Substitutions in a minibinder against a Bacteroidota SET domain-containing protein

The binder covered a patch of strands and loops on its target, a SET domain-containing protein from Bacteroidota, where exposed aromatic side chains lay among lysines and arginines. All structures and outcomes here came from computational predictions, and none was measured in the lab.

Target sequence: MLFNRNIDQPLHIEVRESLLHGRGVFAKSRIRKGVLIEQAPVIFLSKEEKETLRFTKIYHYYFLLGNPEKQTAFSFGYASFYNHSAEANAFYAFSRNRNTLNFYAYRTIEAGSEITINYNGKPNDKSEVYFPNSDEP

Starting binder sequence: MSEKEKKELEEEEEELEERLENLINEFLNMVENFADVLLDDDDDDDDGDDDDDEEEEEDREELLQDFMDESGDYIEGFKEVIEELAKVRKLRKQ

Predicted complex (target, then binder):
């Protein structure tokens, strides 16, 4: 019996140098609108554990997930490498059942194109951002 | 009840009301993201290939399941905040 809780490899993507910031996530093949790009596992941290990491580089790559109170999480896979765009072609959702961040194509992404999210939560949100998830030196 | 206690309850009620408003706004944003994709703006990306229809339908089902899962998470959040608000408002009526 297969449980629909397996996390599949993100075979359609790769990390490489980005023209936007440091490294980014890129489509290796065409990804159609609505397609699941990646399921990135997360690990939640207590407030004490988050404070312990405060002076480390990894501290700047956390996500705030869950309801009603947001909890600090770190995600594995490529989740922290998606760069921001005000005209993003992807978005993510938190799946409590799978304990993952699920990245979906917001519009079709051509092979070789960089996959971007909007750090304000909506793909076409034009609001200003700074880049806490960038590994830009 | 002392004036200090009345002020603390007032502040707690205000914090819970703000938290509820934030949950509502976040939920609307989440719904809009899923709706934008699920309502399928075909004019941009339809290449007319029928072989993709079956794979596309499976992807839509997965997306809908994630929408339902995240919606459930928000519904539980609404329940918790509303229950806490009701408790605080009941105490303030005394």
């Amino acid at each position: 019996m297969l449980f629909n809780r397996n996390i599949d490899q993100p075979l359609h993507i790769e990390v490489r140098e980005s023209l936007l910031h440091g490294r980014g996530v890129f489509a290796k093949s065409r990804i159609r609108k609505g397609v699941l790009i990646e399921q990135a596992p997360v690990i939640f941290l207590s407030k004490e554990e988050k404070e312990t990491l405060r002076f480390t580089k990894i501290y700047h790559y956390y996500f705030l997930l869950g309801n009603p109170e947001k909890q600090t999480a770190f995600s594995f896979g490529y989740a922290s490498f998606y760069n921001h765009s005000a005209e993003a072609n992807a978005f993510y959702a938190f799946s409590r059942n799978r304990n993952t961040l699920n990245f979906y194509a917001y519009r079709t992404i051509e092979a070789g194109s960089e996959i971007t999210i909007n750090y304000n939560g909506k793909p076409n949100d034009k609001s200003e951002v700074y880049f806490p998830n960038s590994d830009e030196p | 009840m002392s004036e200090k206690e009345k002020k603390e309850l007032e502040e707690e009620e205000e914090e819970l009301e703000e938290r509820l408003e934030n949950l509502i706004n976040e939920f609307l944003n989440m719904v809009e993201n899923f709706a934008d994709v699920l309502l399928d703006d075909d004019d941009d990306d339809d290449d007319g290939d029928d072989d993709d229809d079956e794979e596309e339908e499976e992807d839509r089902e997965e997306l809908l399941q994630d929408f339902m899962d995240e919606s459930g998470d928000y519904i539980e959040g609404f329940k918790e905040v509303i229950e806490e608000l009701a408790k605080v408002r009941k105490l303030r009526k005394q």

The 94-residue binder had two helices joined by an acidic loop. Helix 1 lay against target F91, A93 and Y106, while helix 2 ran past target Y104, R96 and N97. Each variant was made from the best design at that point, called the baseline.

1. It would seem that V37Q with D41E left predicted affinity far lower. Binder V37, in helix 1, had nestled against target K33, F91 and Y106, whereas loop residue D41 only grazed K33. The variant could not be placed reliably on the target, so its contacts were unknown. A polar amide probably suited that aromatic patch less than valine did, though the substitutions were not separated.

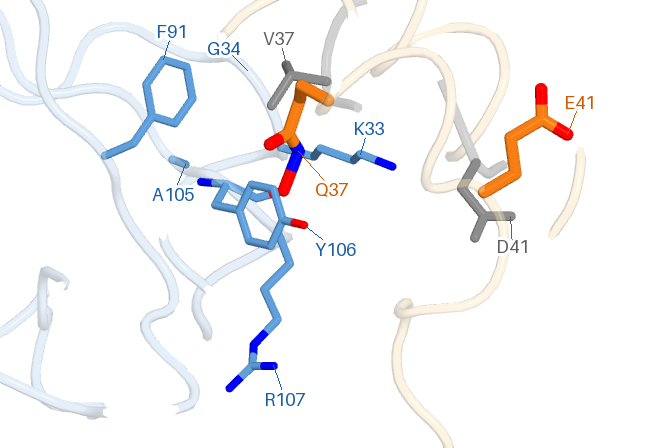
V37Q and D41E near target K33, F91 and Y106, with old side chains in gray, new ones in orange and target residues in blue. Throughout, dashed lines are the polar contacts of just the one model drawn; the description keeps to bonds found in a majority of the models.

2. The modelled interaction between the target and the D41Q, D45N variant was essentially unaffected. In the binder's loop, position 41 lost its faint contact, and position 45 traded a hydrogen bond to target T108 for a brush with R32. New hydrogen bonds elsewhere may have compensated. The baseline stayed.

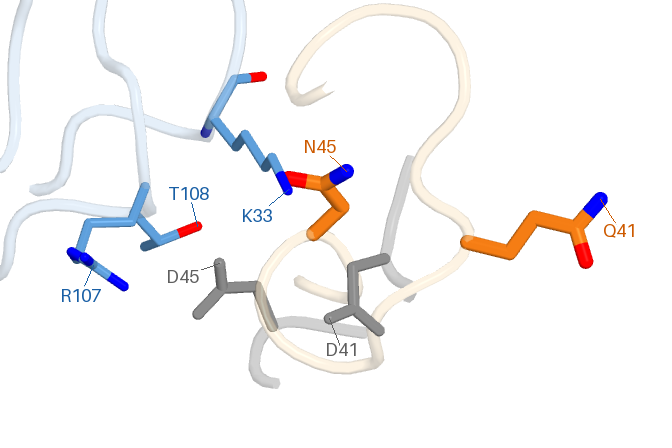
D45N and D41Q beside target K33, R107 and T108.

3. Quick pass on Q65A with D73E: they seemed binding-neutral in the prediction and were not kept. Both sat in helix 2, where position 65 had no stable partner before or after. Binder E73 retained the salt bridge to target R96 but lost the hydrogen bond to N67, so preserving the charge may have sufficed in this pose.

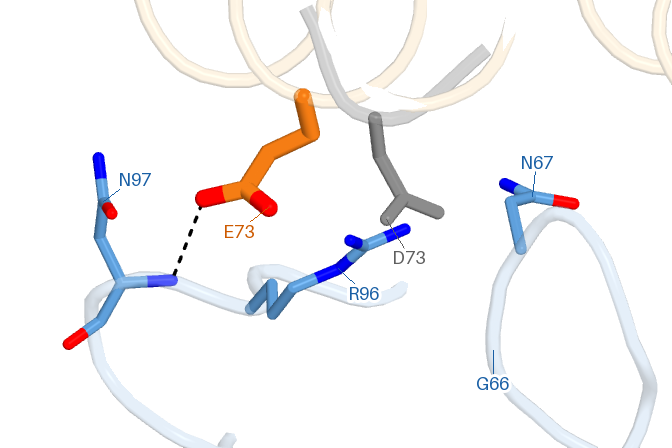
D73E with target N67, R96 and N97.

4. With R19M, predicted binding improved, and this became the baseline. The helix 1 arginine had formed a salt bridge with target E69; methionine instead rested on P68, whose nonpolar ring is a reasonable partner for it. The pose also shifted, bringing binder F34 onto target Y104 and binder E70 from target A93 to S95, while binder E26 lost its salt bridge to target K70. The benefit may have come from this reseating as much as from the methionine contact.

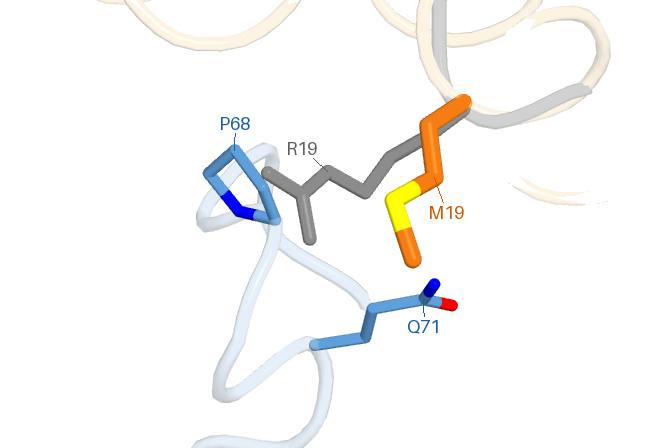
R19M near target P68 and Q71, with the old binder laid onto the new pose.

5. With E32Y and D73W in place, the binder was predicted to underperform the baseline. In helix 1, tyrosine gave up the salt bridge to target K122 and found no replacement. In helix 2, tryptophan still leaned on target R96 but lacked aspartate's hydrogen bonds to the R96 backbone and to N97. The pose moved too. Either loss could have outweighed the polar contacts gained elsewhere.

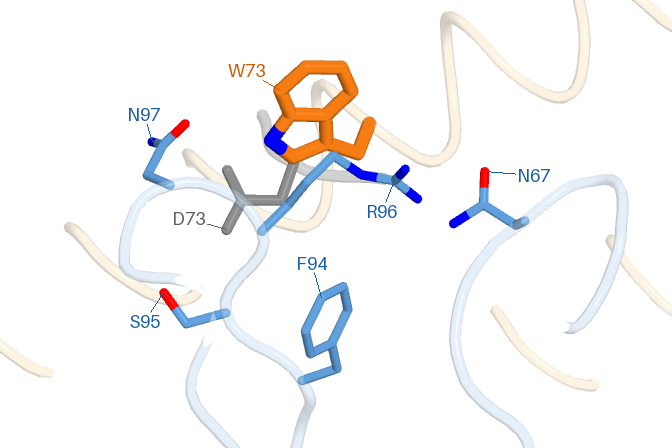
D73W among target N67, S95, R96 and N97.

6. There was reason to expect that D73E alone made binding weaker. Glutamate stayed against target R96 and N97, but both hydrogen bonds disappeared. Since the charge was unchanged, the extra methylene probably put the carboxylate out of position. The same substitution had been tolerated in variant 3, before the pose shifted.

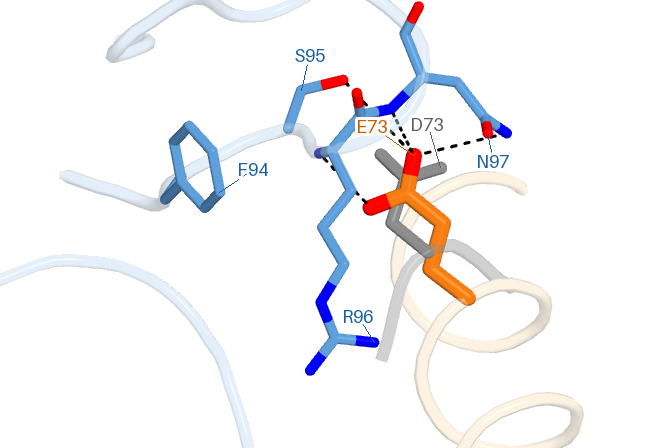
D73E alongside target F94, S95, R96 and N97.

7. It would seem that V37Q with V81I left computed affinity much lower. Binder V37 had contacted target K33 and Y106, and V81 in helix 2 had touched target P68. No trustworthy pose emerged for the variant. Two large drops sharing V37Q made it the likely cause, although it was never tried alone.

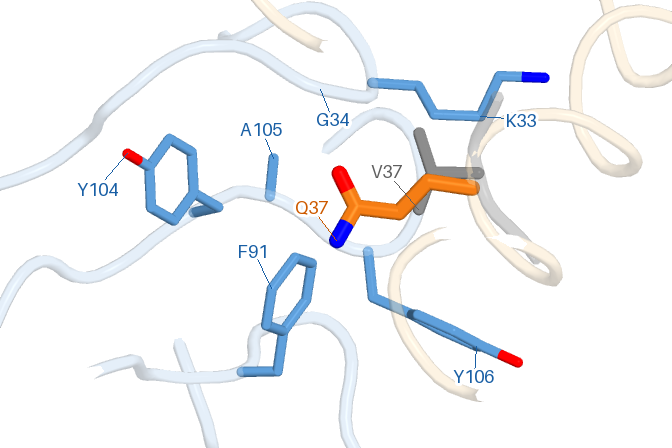
V37Q near target K33, F91 and Y106, with the variant laid onto the earlier design's pose.

8. The predicted interaction between the target and the D69S, E70S variant was little changed, and the baseline stood. In helix 2, position 69 lost a marginal contact with target F3, while position 70 went from resting on S95 to skimming F94. Neither carboxylate appeared to be contributing much at this stage.

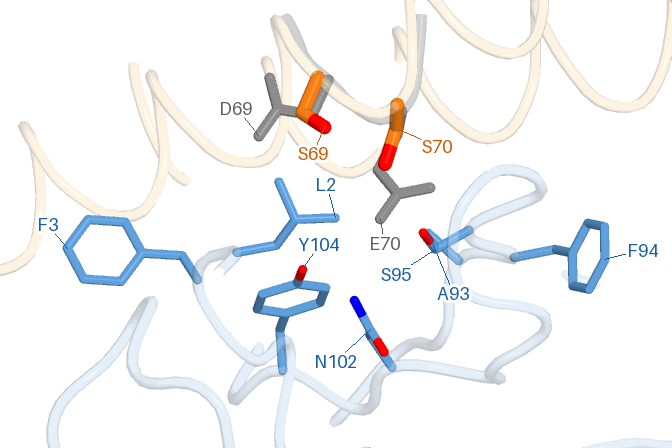
E70S and D69S near target F3, F94 and S95.

9. Quick pass on D36P with G77A: they seemed to hurt modelled binding. Proline kept helix 1 in contact with target Y106 but lost aspartate's hydrogen bond to it, and the pose shifted. Position 77 in helix 2 only grazed target R96 either way. Proline, which also tends to disrupt helices, was the likelier cause, but it was not isolated.

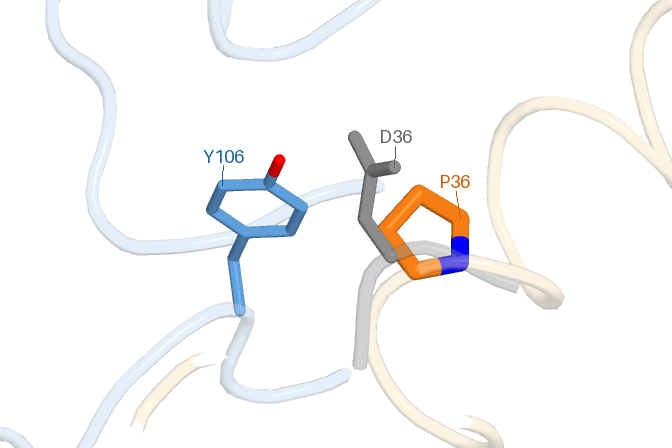
D36P next to target Y106.

10. With E70L and G77R, computed binding improved, and both helix 2 substitutions were carried forward. Leucine lay against target S95 as glutamate had, perhaps at a lower cost for shedding water. Arginine made fuller contact with target R96 than glycine could, despite bringing two positive charges together. Elsewhere, binder E15 gained a salt bridge to target K70, and binder M30 settled on target A93. Neither substitution could be credited alone.

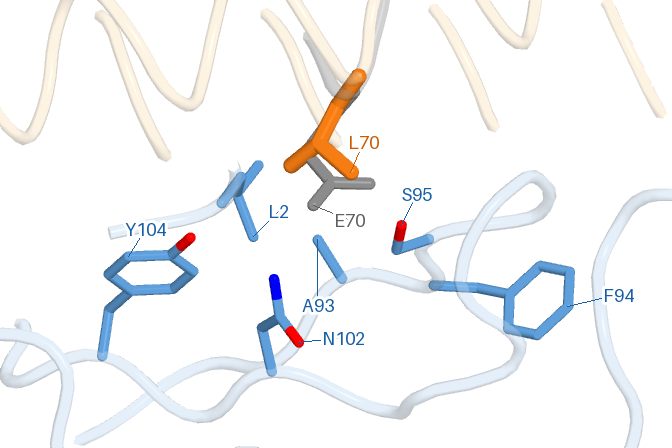
E70L among target L2, A93, S95 and Y104.

11. With D73E and R77Q in place, the binder was predicted to outbind the baseline, and it took over that role. Binder E73 kept the hydrogen bonds to the backbone of target R96 and N97, and exchanged one to the N97 side chain for one to S95. Binder Q77 stayed against R96 without the like charge. These changes may have outweighed the lost salt bridges from binder E15 and E80 to target K70 and R96. Given variants 3 and 6, either glutamate's value depended on its surroundings or R77Q supplied the gain.

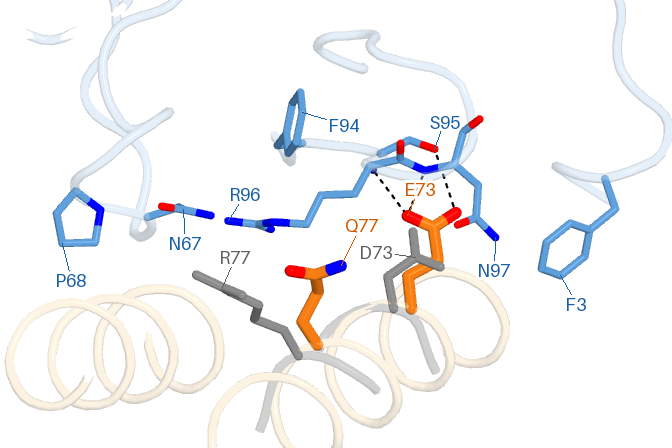
D73E and R77Q with target S95, R96 and N97.

12. There was reason to expect that L63F made binding neither stronger nor weaker. The helix 2 leucine already lay against target G34 and Y104, and phenylalanine reached F91 as well. The site apparently accepted either hydrophobic side chain without rewarding the extra contact, so leucine stayed.

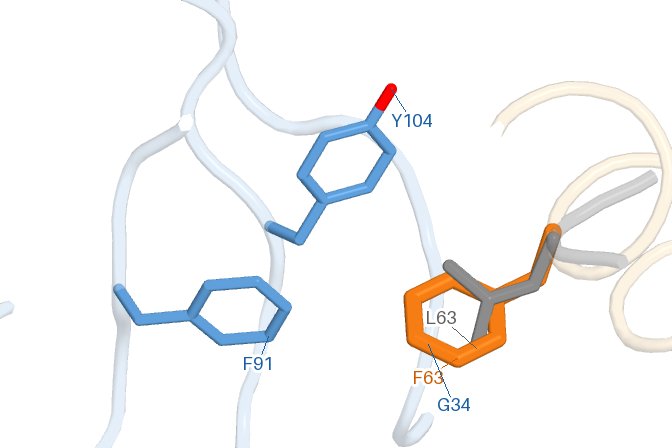
L63F beside target G34, F91 and Y104.

13. It would seem that A35L left predicted affinity where it was. Neither side chain at this helix 1 position made lasting contact with the target, so the added bulk presumably had nothing to act on. It was not retained.

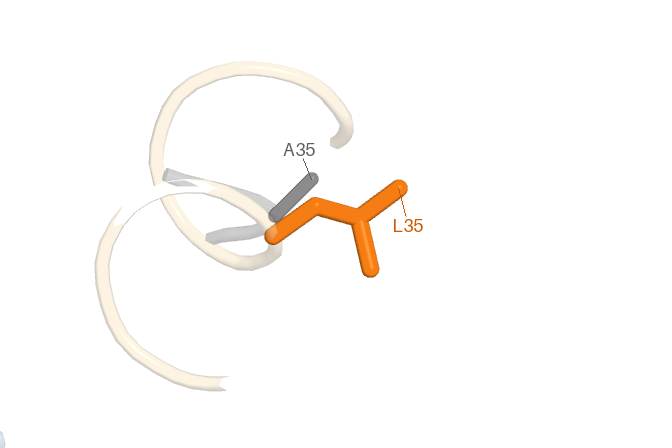
A35L, with no target residue close enough to be drawn.

14. The computed interaction between the target and the L28D, E56F variant was about the same, and neither substitution was kept. In helix 1, D28 formed a salt bridge to target K122 where leucine had no partner, while position 56 in helix 2 remained unengaged. Binder E32 already paired with that lysine in the baseline, so a second acid may have added little. Binder N29 also lost its hydrogen bond to the backbone of target G121.

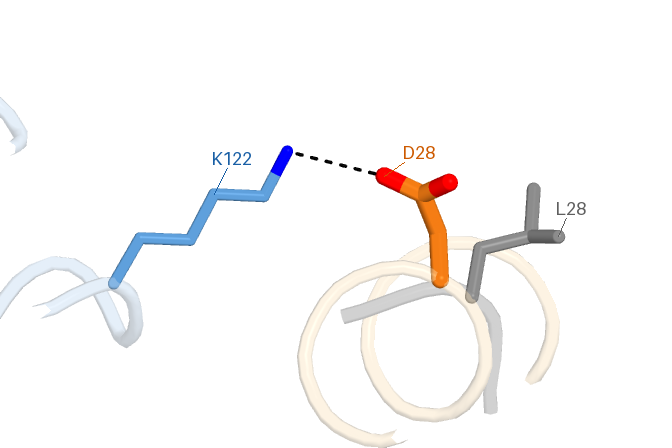
L28D near target K122.

15. Quick pass on M30N with Q77R: binding-neutral by prediction, leaving the baseline in place. In helix 1, methionine's packing against target A93 gave way to light contact with Y92 and A93. Arginine restored the like charge beside target R96, while binder E73 gained a hydrogen bond to target N97. The contacts did not clearly explain the tie, which cautioned against attributing variant 11 to charge relief alone.

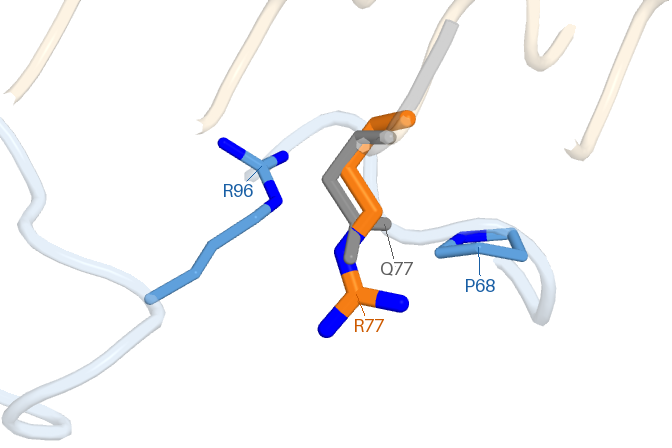
Q77R beside target P68 and R96.

16. With E62Q and L70R, predicted binding weakened. In helix 2, Q62 lost the salt bridge to target R5, and R70 gained a hydrogen bond to target S95 but gave up leucine's contact with L2. Binder D66 and D69 also came away from target L2 and F3. A looser hold on the target's N-terminus was a plausible explanation, and either substitution could have contributed.

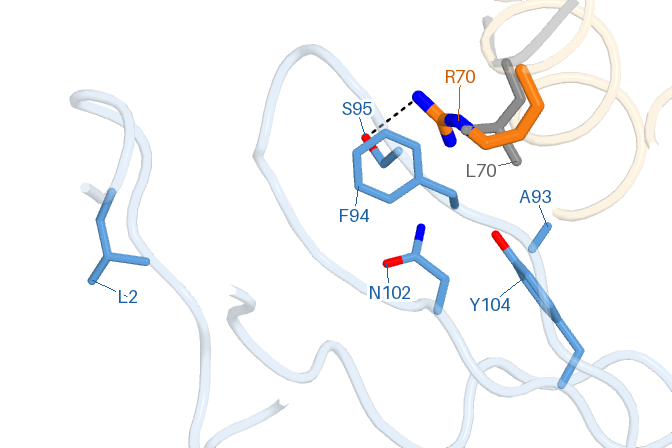
L70R among target L2, S95 and Y104.

The best design was variant 11, which carried R19M, E70L, D73E and G77Q relative to the start. It was predicted to bind far better than the starting binder, with a confidently modelled interface.

Final binder sequence: MSEKEKKELEEEEEELEEMLENLINEFLNMVENFADVLLDDDDDDDDGDDDDDEEEEEDREELLQDFMDLSGEYIEQFKEVIEELAKVRKLRKQ

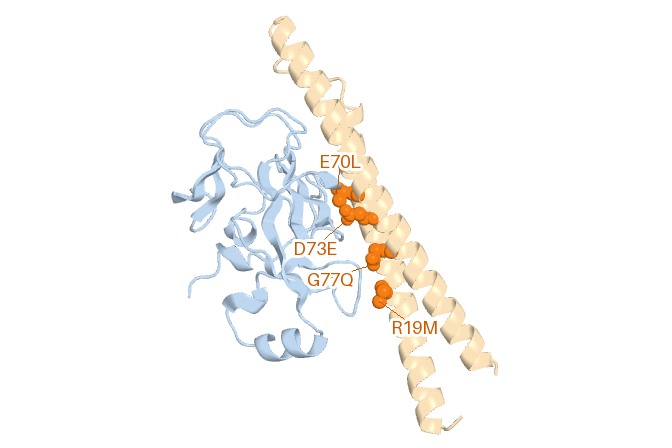
The whole final complex, with the target in pale blue, the binder in pale orange and side chains that differ from the start as orange spheres.

Taken together, the predictions favored nonpolar side chains over the target's aromatic patch. Binder F34, V37 and L63 between them covered target F91, A93, Y104 and Y106, with phenylalanine also tolerated at 63. Nearby, the favored design had leucine at binder position 70 against target L2 and S95. Methionine was preferred to arginine at binder position 19, perhaps through its effect on the pose, since it was not among the final contacts.

Around that core, the predictions favored an acid at binder position 73 that could hydrogen-bond to the target's R96 and N97 loop, with the suitable length apparently depending on context. Glutamine or arginine at binder position 77 could lie against R96. Acids at binder positions 32, 36 and 62 paired with target K122, Y106 and R5, respectively, and looked worth keeping, although each was only replaced alongside another substitution. With the same caveat, the binder residues to avoid were glutamine at 37 above all, then proline at 36, arginine at 70 and tryptophan at 73. Extra hydrophobic bulk at positions 35 and 56, which made no stable contact, brought no predicted gain.